Interviewer: What surface of the target does the binder cover?

Designer: The target is a ribonuclease HI family protein from the bacterial candidate phyla. The covered surface includes an acidic cluster bordered by asparagines, a hydrophobic patch and a basic loop. The design is a 70-residue minibinder that lays two helices across it. All structures and binding effects here are computed, and none has been tested experimentally.

Interviewer: The target sequence is: MQKLLINIDGASQGNPGEASIGIVITDGEGRIIEEVSQRIERTTNNIAEYKALIEAAKLAVDYSPQRVIFFTDSQLLANQINGLYRVRKPHLEKLHREAELLLRKLPEWQIRFVEREANYKAHRLAHRALLESATPAEAESLPDRIRQKVSELGAEDQHRVLEFVNRLLEDQKLN

The starting binder is: PGFTAYEKIELSKLYEDLEDFLEMHVDWIKNGGSPENIALVESDIAYTRRSIARIIRSQRLRAEAERRRQ

What does the opening round's swap, Glu16→Tyr in the binder's first helix, do?

Designer: The modelled interface deteriorates, so the starting design remains the current lead. Glutamate hydrogen-bonds to the backbone of target Asn45 and Asn46 and to the Asn46 side chain. Tyrosine gives up those bonds and rests against target Asn15.

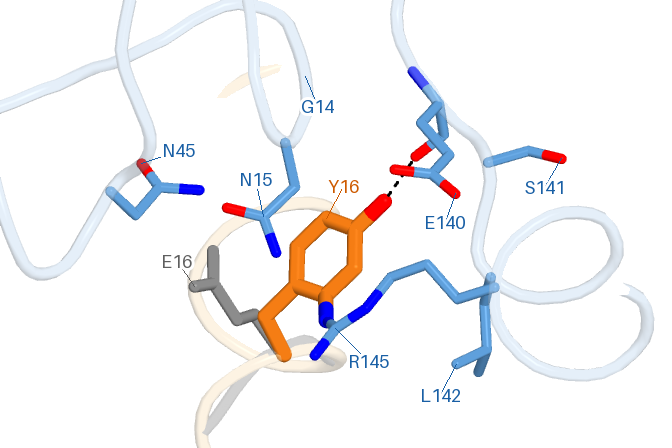
Binder Glu16→Tyr near target Gly14, Asn15 and Asn45, with the old binder overlaid on the new pose, the old side chain gray, the new one orange and target residues blue. Here and below, any dashes link polar atoms that lie close in one sampled model; some don't hold up in repeat predictions, and the text doesn't count them.

Interviewer: What about Trp28→Tyr, farther along that helix?

Designer: It ranks higher and is carried forward. Tryptophan only grazes target Leu84, whereas tyrosine lies against Arg86, and the backbone of binder Leu40 gains a hydrogen bond to target Tyr85. The smaller ring may fit this loop better.

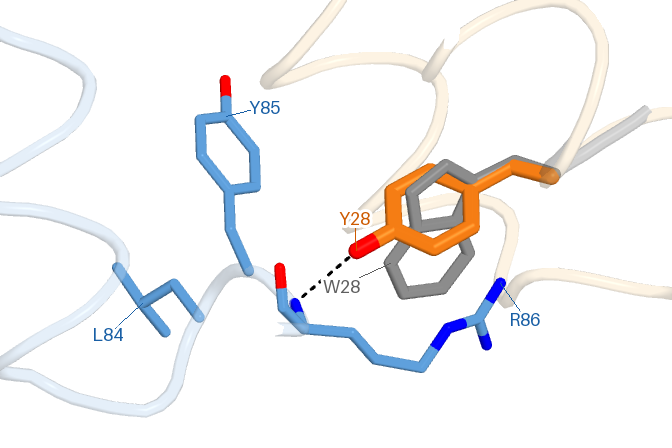
Binder Trp28→Tyr, overlaid on the new pose, beside target Leu84, Tyr85 and Arg86.

Interviewer: And Glu16→Asn?

Designer: The ranking is essentially unchanged, and the current lead keeps glutamate. Asparagine trades the hydrogen bonds to target Asn45 and Asn46 for one to Asn15. Losing those bonds is thus tolerable here, which suggests that tyrosine suffers from its bulk or from making no replacement bond.

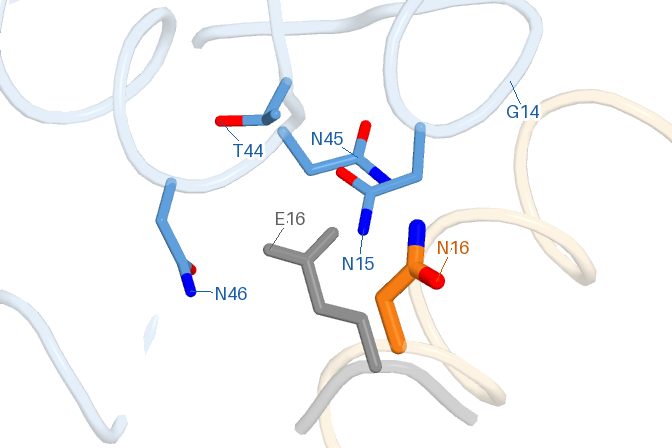
Binder Glu16→Asn with target Asn15, Asn45 and Asn46.

Interviewer: How do Met24→Phe and Arg69→Lys fare together?

Designer: The pair is computed to be unfavorable and is dropped. Methionine touches target Tyr85, and phenylalanine adds Leu76, but binder Leu40 loses its backbone hydrogen bond to that tyrosine. Position 69, in the second helix, has no lasting target contact with either side chain. The rigid ring may disturb the local fit, though neither swap is isolated.

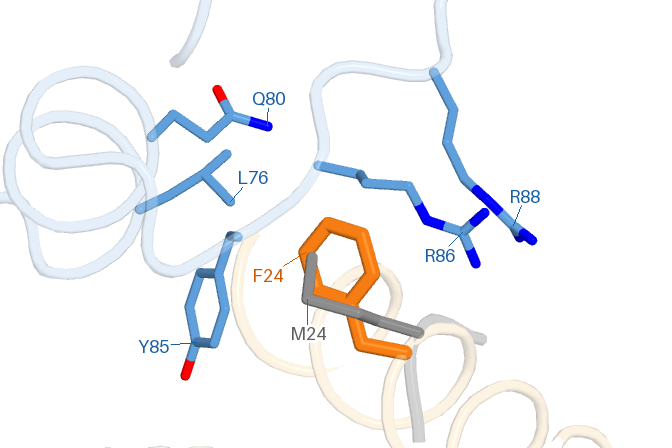
Binder Met24→Phe near target Leu76, Tyr85 and Arg88.

Interviewer: What happens with Tyr6→Leu and Lys13→Leu?

Designer: The design ranks far lower and is set aside. In the current lead, Tyr6 leans on target His127, while Lys13 lies against target Asn45 and forms a salt bridge with Glu49. The variant cannot be placed reliably, so its contacts are unknown. Losing the positive charge is a plausible cause, but either swap could contribute.

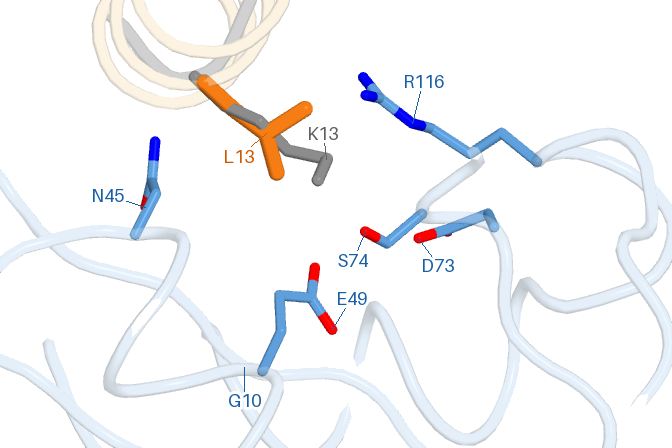
Binder Lys13→Leu with target Asn45, Glu49 and Asp73.

Interviewer: And the round with Glu10→Trp and Val41→Leu?

Designer: The modelled interface improves, and both swaps join the current lead. Glu10 has a salt bridge to target Arg116 and hydrogen bonds to His123 and His127, while tryptophan simply rests against Arg116. In the second helix, Leu41 keeps valine's contact with target Tyr85 and adds a hydrogen bond to it through its own backbone.

Elsewhere, binder Ser12 bonds to target Asn45, binder Asn37 bonds to the backbone of target Leu84, and binder Met24 reaches target Leu76, although binder Ile9 and Phe21 lose some packing. The binder may be settling differently overall, so neither swap can take the credit alone.

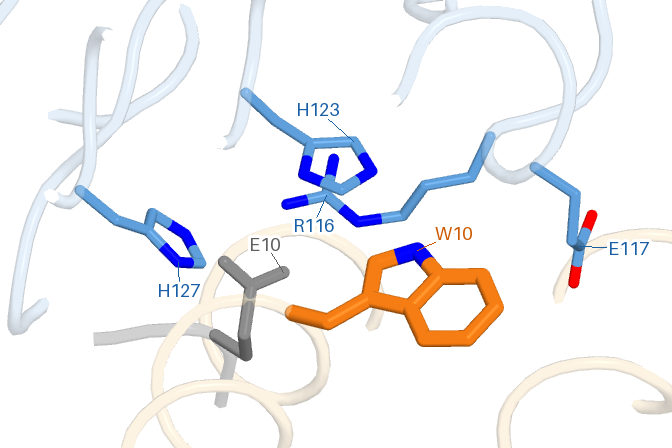
Binder Glu10→Trp beside target Arg116, His123 and His127.

Interviewer: What comes of Ile9→Leu with Asp20→Glu?

Designer: This is expected to be a stronger binder, and both swaps are kept. Leu9 retains contact with target His127 and Leu130 and adds Gln13. Asp20 hydrogen-bonds to target Asn46 and pairs with Lys89, whereas glutamate touches Leu76 and forms salt bridges with Arg88 and Lys89. Its extra length may suit the basic loop, though the two swaps' effects cannot be separated. Binder Asp17 takes over the bond to target Asn46, and binder Ser12 gains one to the backbone of the target's own Ser12.

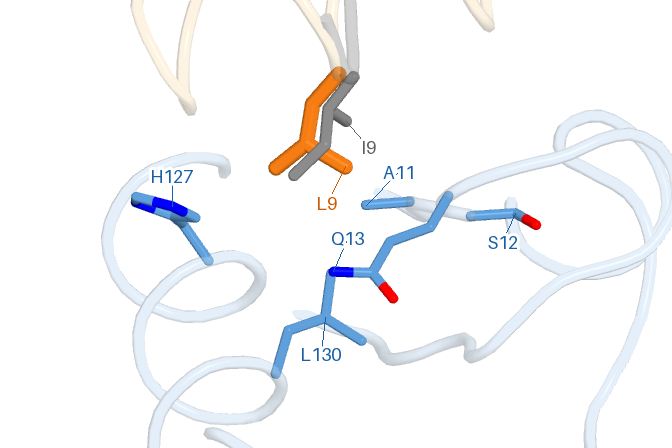
Binder Ile9→Leu among target Gln13, His127 and Leu130.

Interviewer: How about Lys13→Leu with Leu40→Val?

Designer: That is computed to be highly unfavorable, and the current lead stands. Lys13 now forms salt bridges with target Asp9, Glu49 and Asp73 and hydrogen-bonds to the Gly10 backbone. Binder Leu40 sits against target Leu84 and Tyr85. With both replaced, no dependable bound arrangement emerges, leaving the effect of valine unclear.

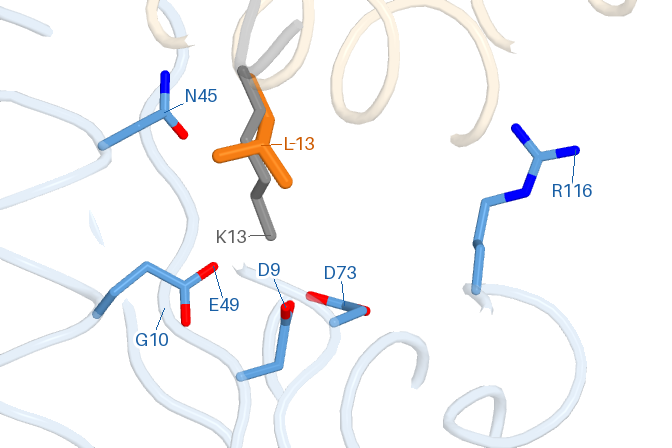
Binder Lys13→Leu near target Asp9, Gly10, Glu49 and Asp73.

Interviewer: What do Lys13→Asn and Tyr28→Gln do?

Designer: The modelled interface deteriorates sharply, and neither is kept. The variant's position on the target is uncertain. Asparagine is polar but lacks lysine's reach and charge, so it is probably a poor partner for the acidic cluster. Glutamine also replaces a tyrosine that lies against target Arg86 and hydrogen-bonds to its backbone, which may add to the loss.

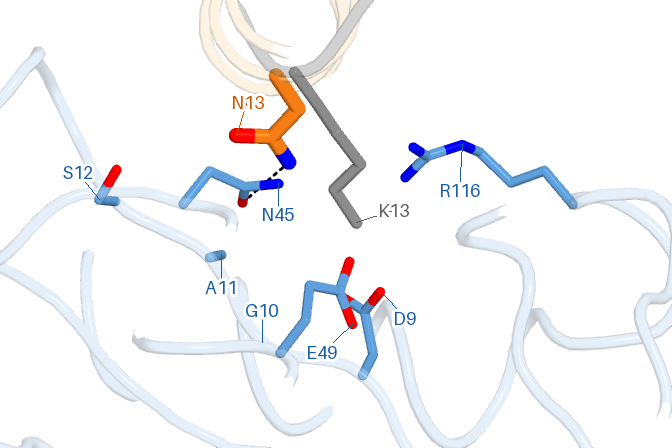
Binder Lys13→Asn with target Asp9, Asn45 and Glu49.

Interviewer: And Ser12→Glu with Asp44→Thr?

Designer: The pair ranks far below the current lead and is discarded. Binder Ser12 hydrogen-bonds to target Ser12 and Asn45, which glutamate merely brushes. In the second helix, Asp44 bonds to target Gln75, Asn79 and Tyr85, and threonine misses Asn79. The backbone bonds from binder Leu40 and Leu41 to target Tyr85 also vanish. Gains elsewhere apparently cannot offset this thinner polar network.

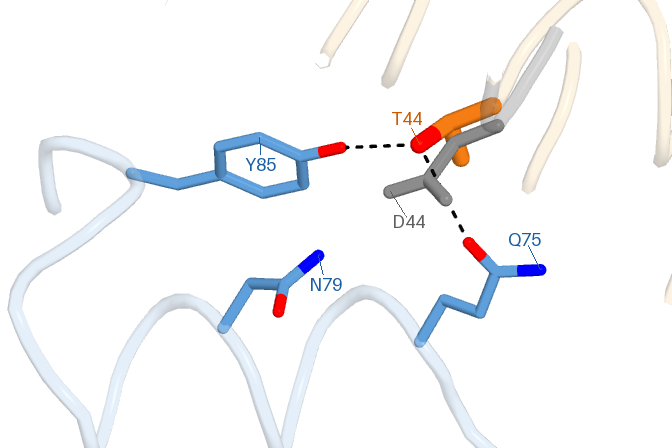
Binder Asp44→Thr beside target Gln75, Asn79 and Tyr85.

Interviewer: Where do Leu9→Met and Ser12→Trp leave the design?

Designer: It is expected to be a weaker binder, so the current lead holds. Methionine keeps target His127 and Leu130 but loses Gln13. Tryptophan covers target Gln13 and Gly14 without serine's hydrogen bonds, and binder Lys13 loses its bond to the target Gly10 backbone. Bulk at position 12 may unsettle the neighboring lysine.

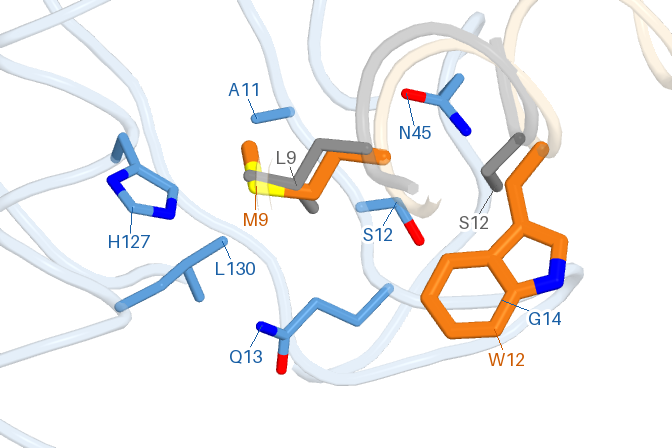
Binder Leu9→Met and Ser12→Trp with target Gln13, Gly14, His127 and Leu130.

Interviewer: What does Lys13→Leu do by itself?

Designer: It ranks much lower, and lysine stays. Once more the binder has no trustworthy placement, and here a single swap is responsible. Lysine's attraction to target Asp9, Glu49 and Asp73 seems to outweigh the nearby positive charge of Arg116, and leucine offers those acids no partner. This could also explain the earlier pairs containing this swap, without showing their other swaps to be harmless.

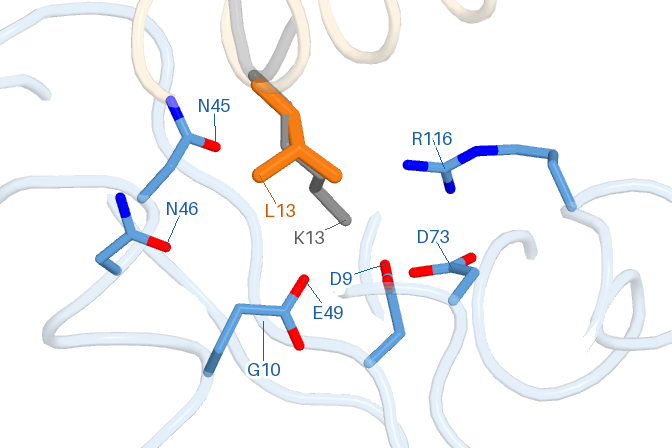
Binder Lys13→Leu among target Asp9, Glu49, Asp73 and Arg116.

Interviewer: How does the round with Ser12→Asn and Glu20→Trp go?

Designer: The combination is computed to be unfavorable and is not adopted. Asparagine bonds to the backbone of target Ser12 and Gly14 but loses serine's bond to Asn45. Tryptophan lies against target Leu76, Lys89 and Leu92, giving up glutamate's salt bridges. Binder Asp17 and Met24 lose contacts too. Added packing may be a poor exchange for charge pairing at this loop.

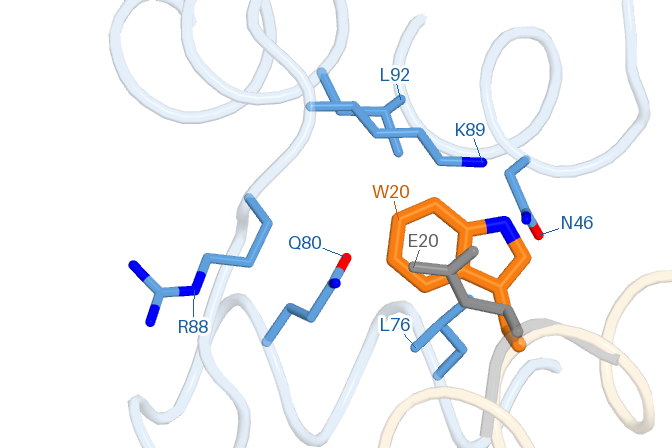
Binder Glu20→Trp near target Leu76, Arg88, Lys89 and Leu92.

Interviewer: And Phe21→Met with Asp44→Asn?

Designer: The modelled interface deteriorates greatly, leaving the current lead in place. Methionine touches target Leu76 as phenylalanine does, and asparagine keeps the bonds to target Gln75 and Tyr85 while losing Asn79. Binder Asp17 loses its bond to target Asn46, and binder Met24 leaves target Leu76. These modest changes do not fully explain so large a drop.

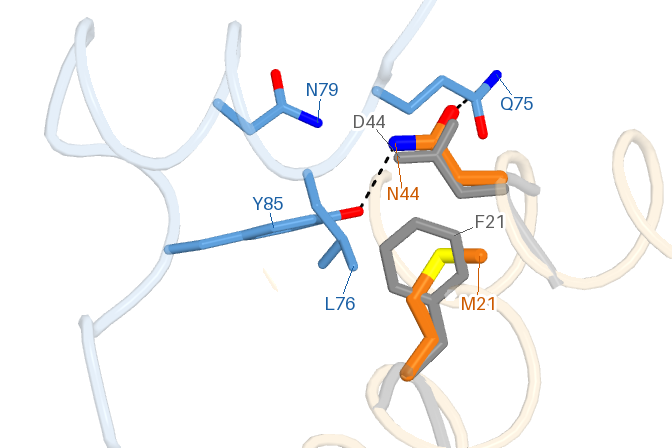
Binder Phe21→Met and Asp44→Asn, overlaid on the new pose, with target Gln75, Leu76, Asn79 and Tyr85.

Interviewer: What about Phe21→Asp?

Designer: It is expected to be a much weaker binder and is rejected. Phenylalanine rests on target Leu76, while the aspartate variant finds no convincing position on the target. Putting a short, charged side chain against a hydrophobic patch probably sacrifices packing and makes shedding water costly.

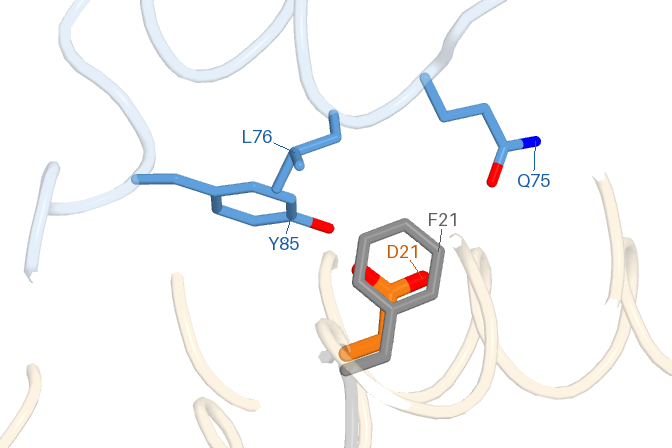
Binder Phe21→Asp beside target Gln75, Leu76 and Tyr85.

Interviewer: Which design is best overall?

Designer: The one carrying Ile9→Leu, Glu10→Trp, Asp20→Glu, Trp28→Tyr and Val41→Leu. It ranks far higher than the start, and its interface is predicted with confidence.

Its sequence is: PGFTAYEKLWLSKLYEDLEEFLEMHVDYIKNGGSPENIALLESDIAYTRRSIARIIRSQRLRAEAERRRQ

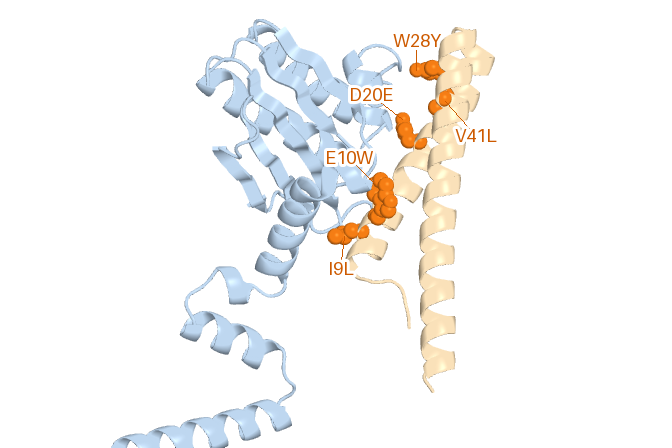
The final complex, with the target pale blue, the binder pale orange and side chains that differ from the start as orange spheres.

Interviewer: So what does this target want from a binder?

Designer: The predictions most clearly favor a long, positive side chain at binder position 13, facing the acidic cluster, and a hydrophobic one at 21, with phenylalanine against target Leu76. Along the target loop from Leu84 to Lys89, they prefer tyrosine to tryptophan at binder position 28. Paired swaps lend less direct support to binder Glu20, Met24, Leu40 and Leu41 along that loop, and to Leu9 and Trp10 at the other end of the site.

They also favor well-fitted hydrogen-bonding groups on the binder: glutamate or asparagine at 16 and, again judging from pairs, a small serine at 12 and aspartate at 44. They argue against removing the charge at 13, introducing an acid at 21, or placing bulky rings at 12, 16, 20 or 24, where new packing comes with the loss of polar contacts.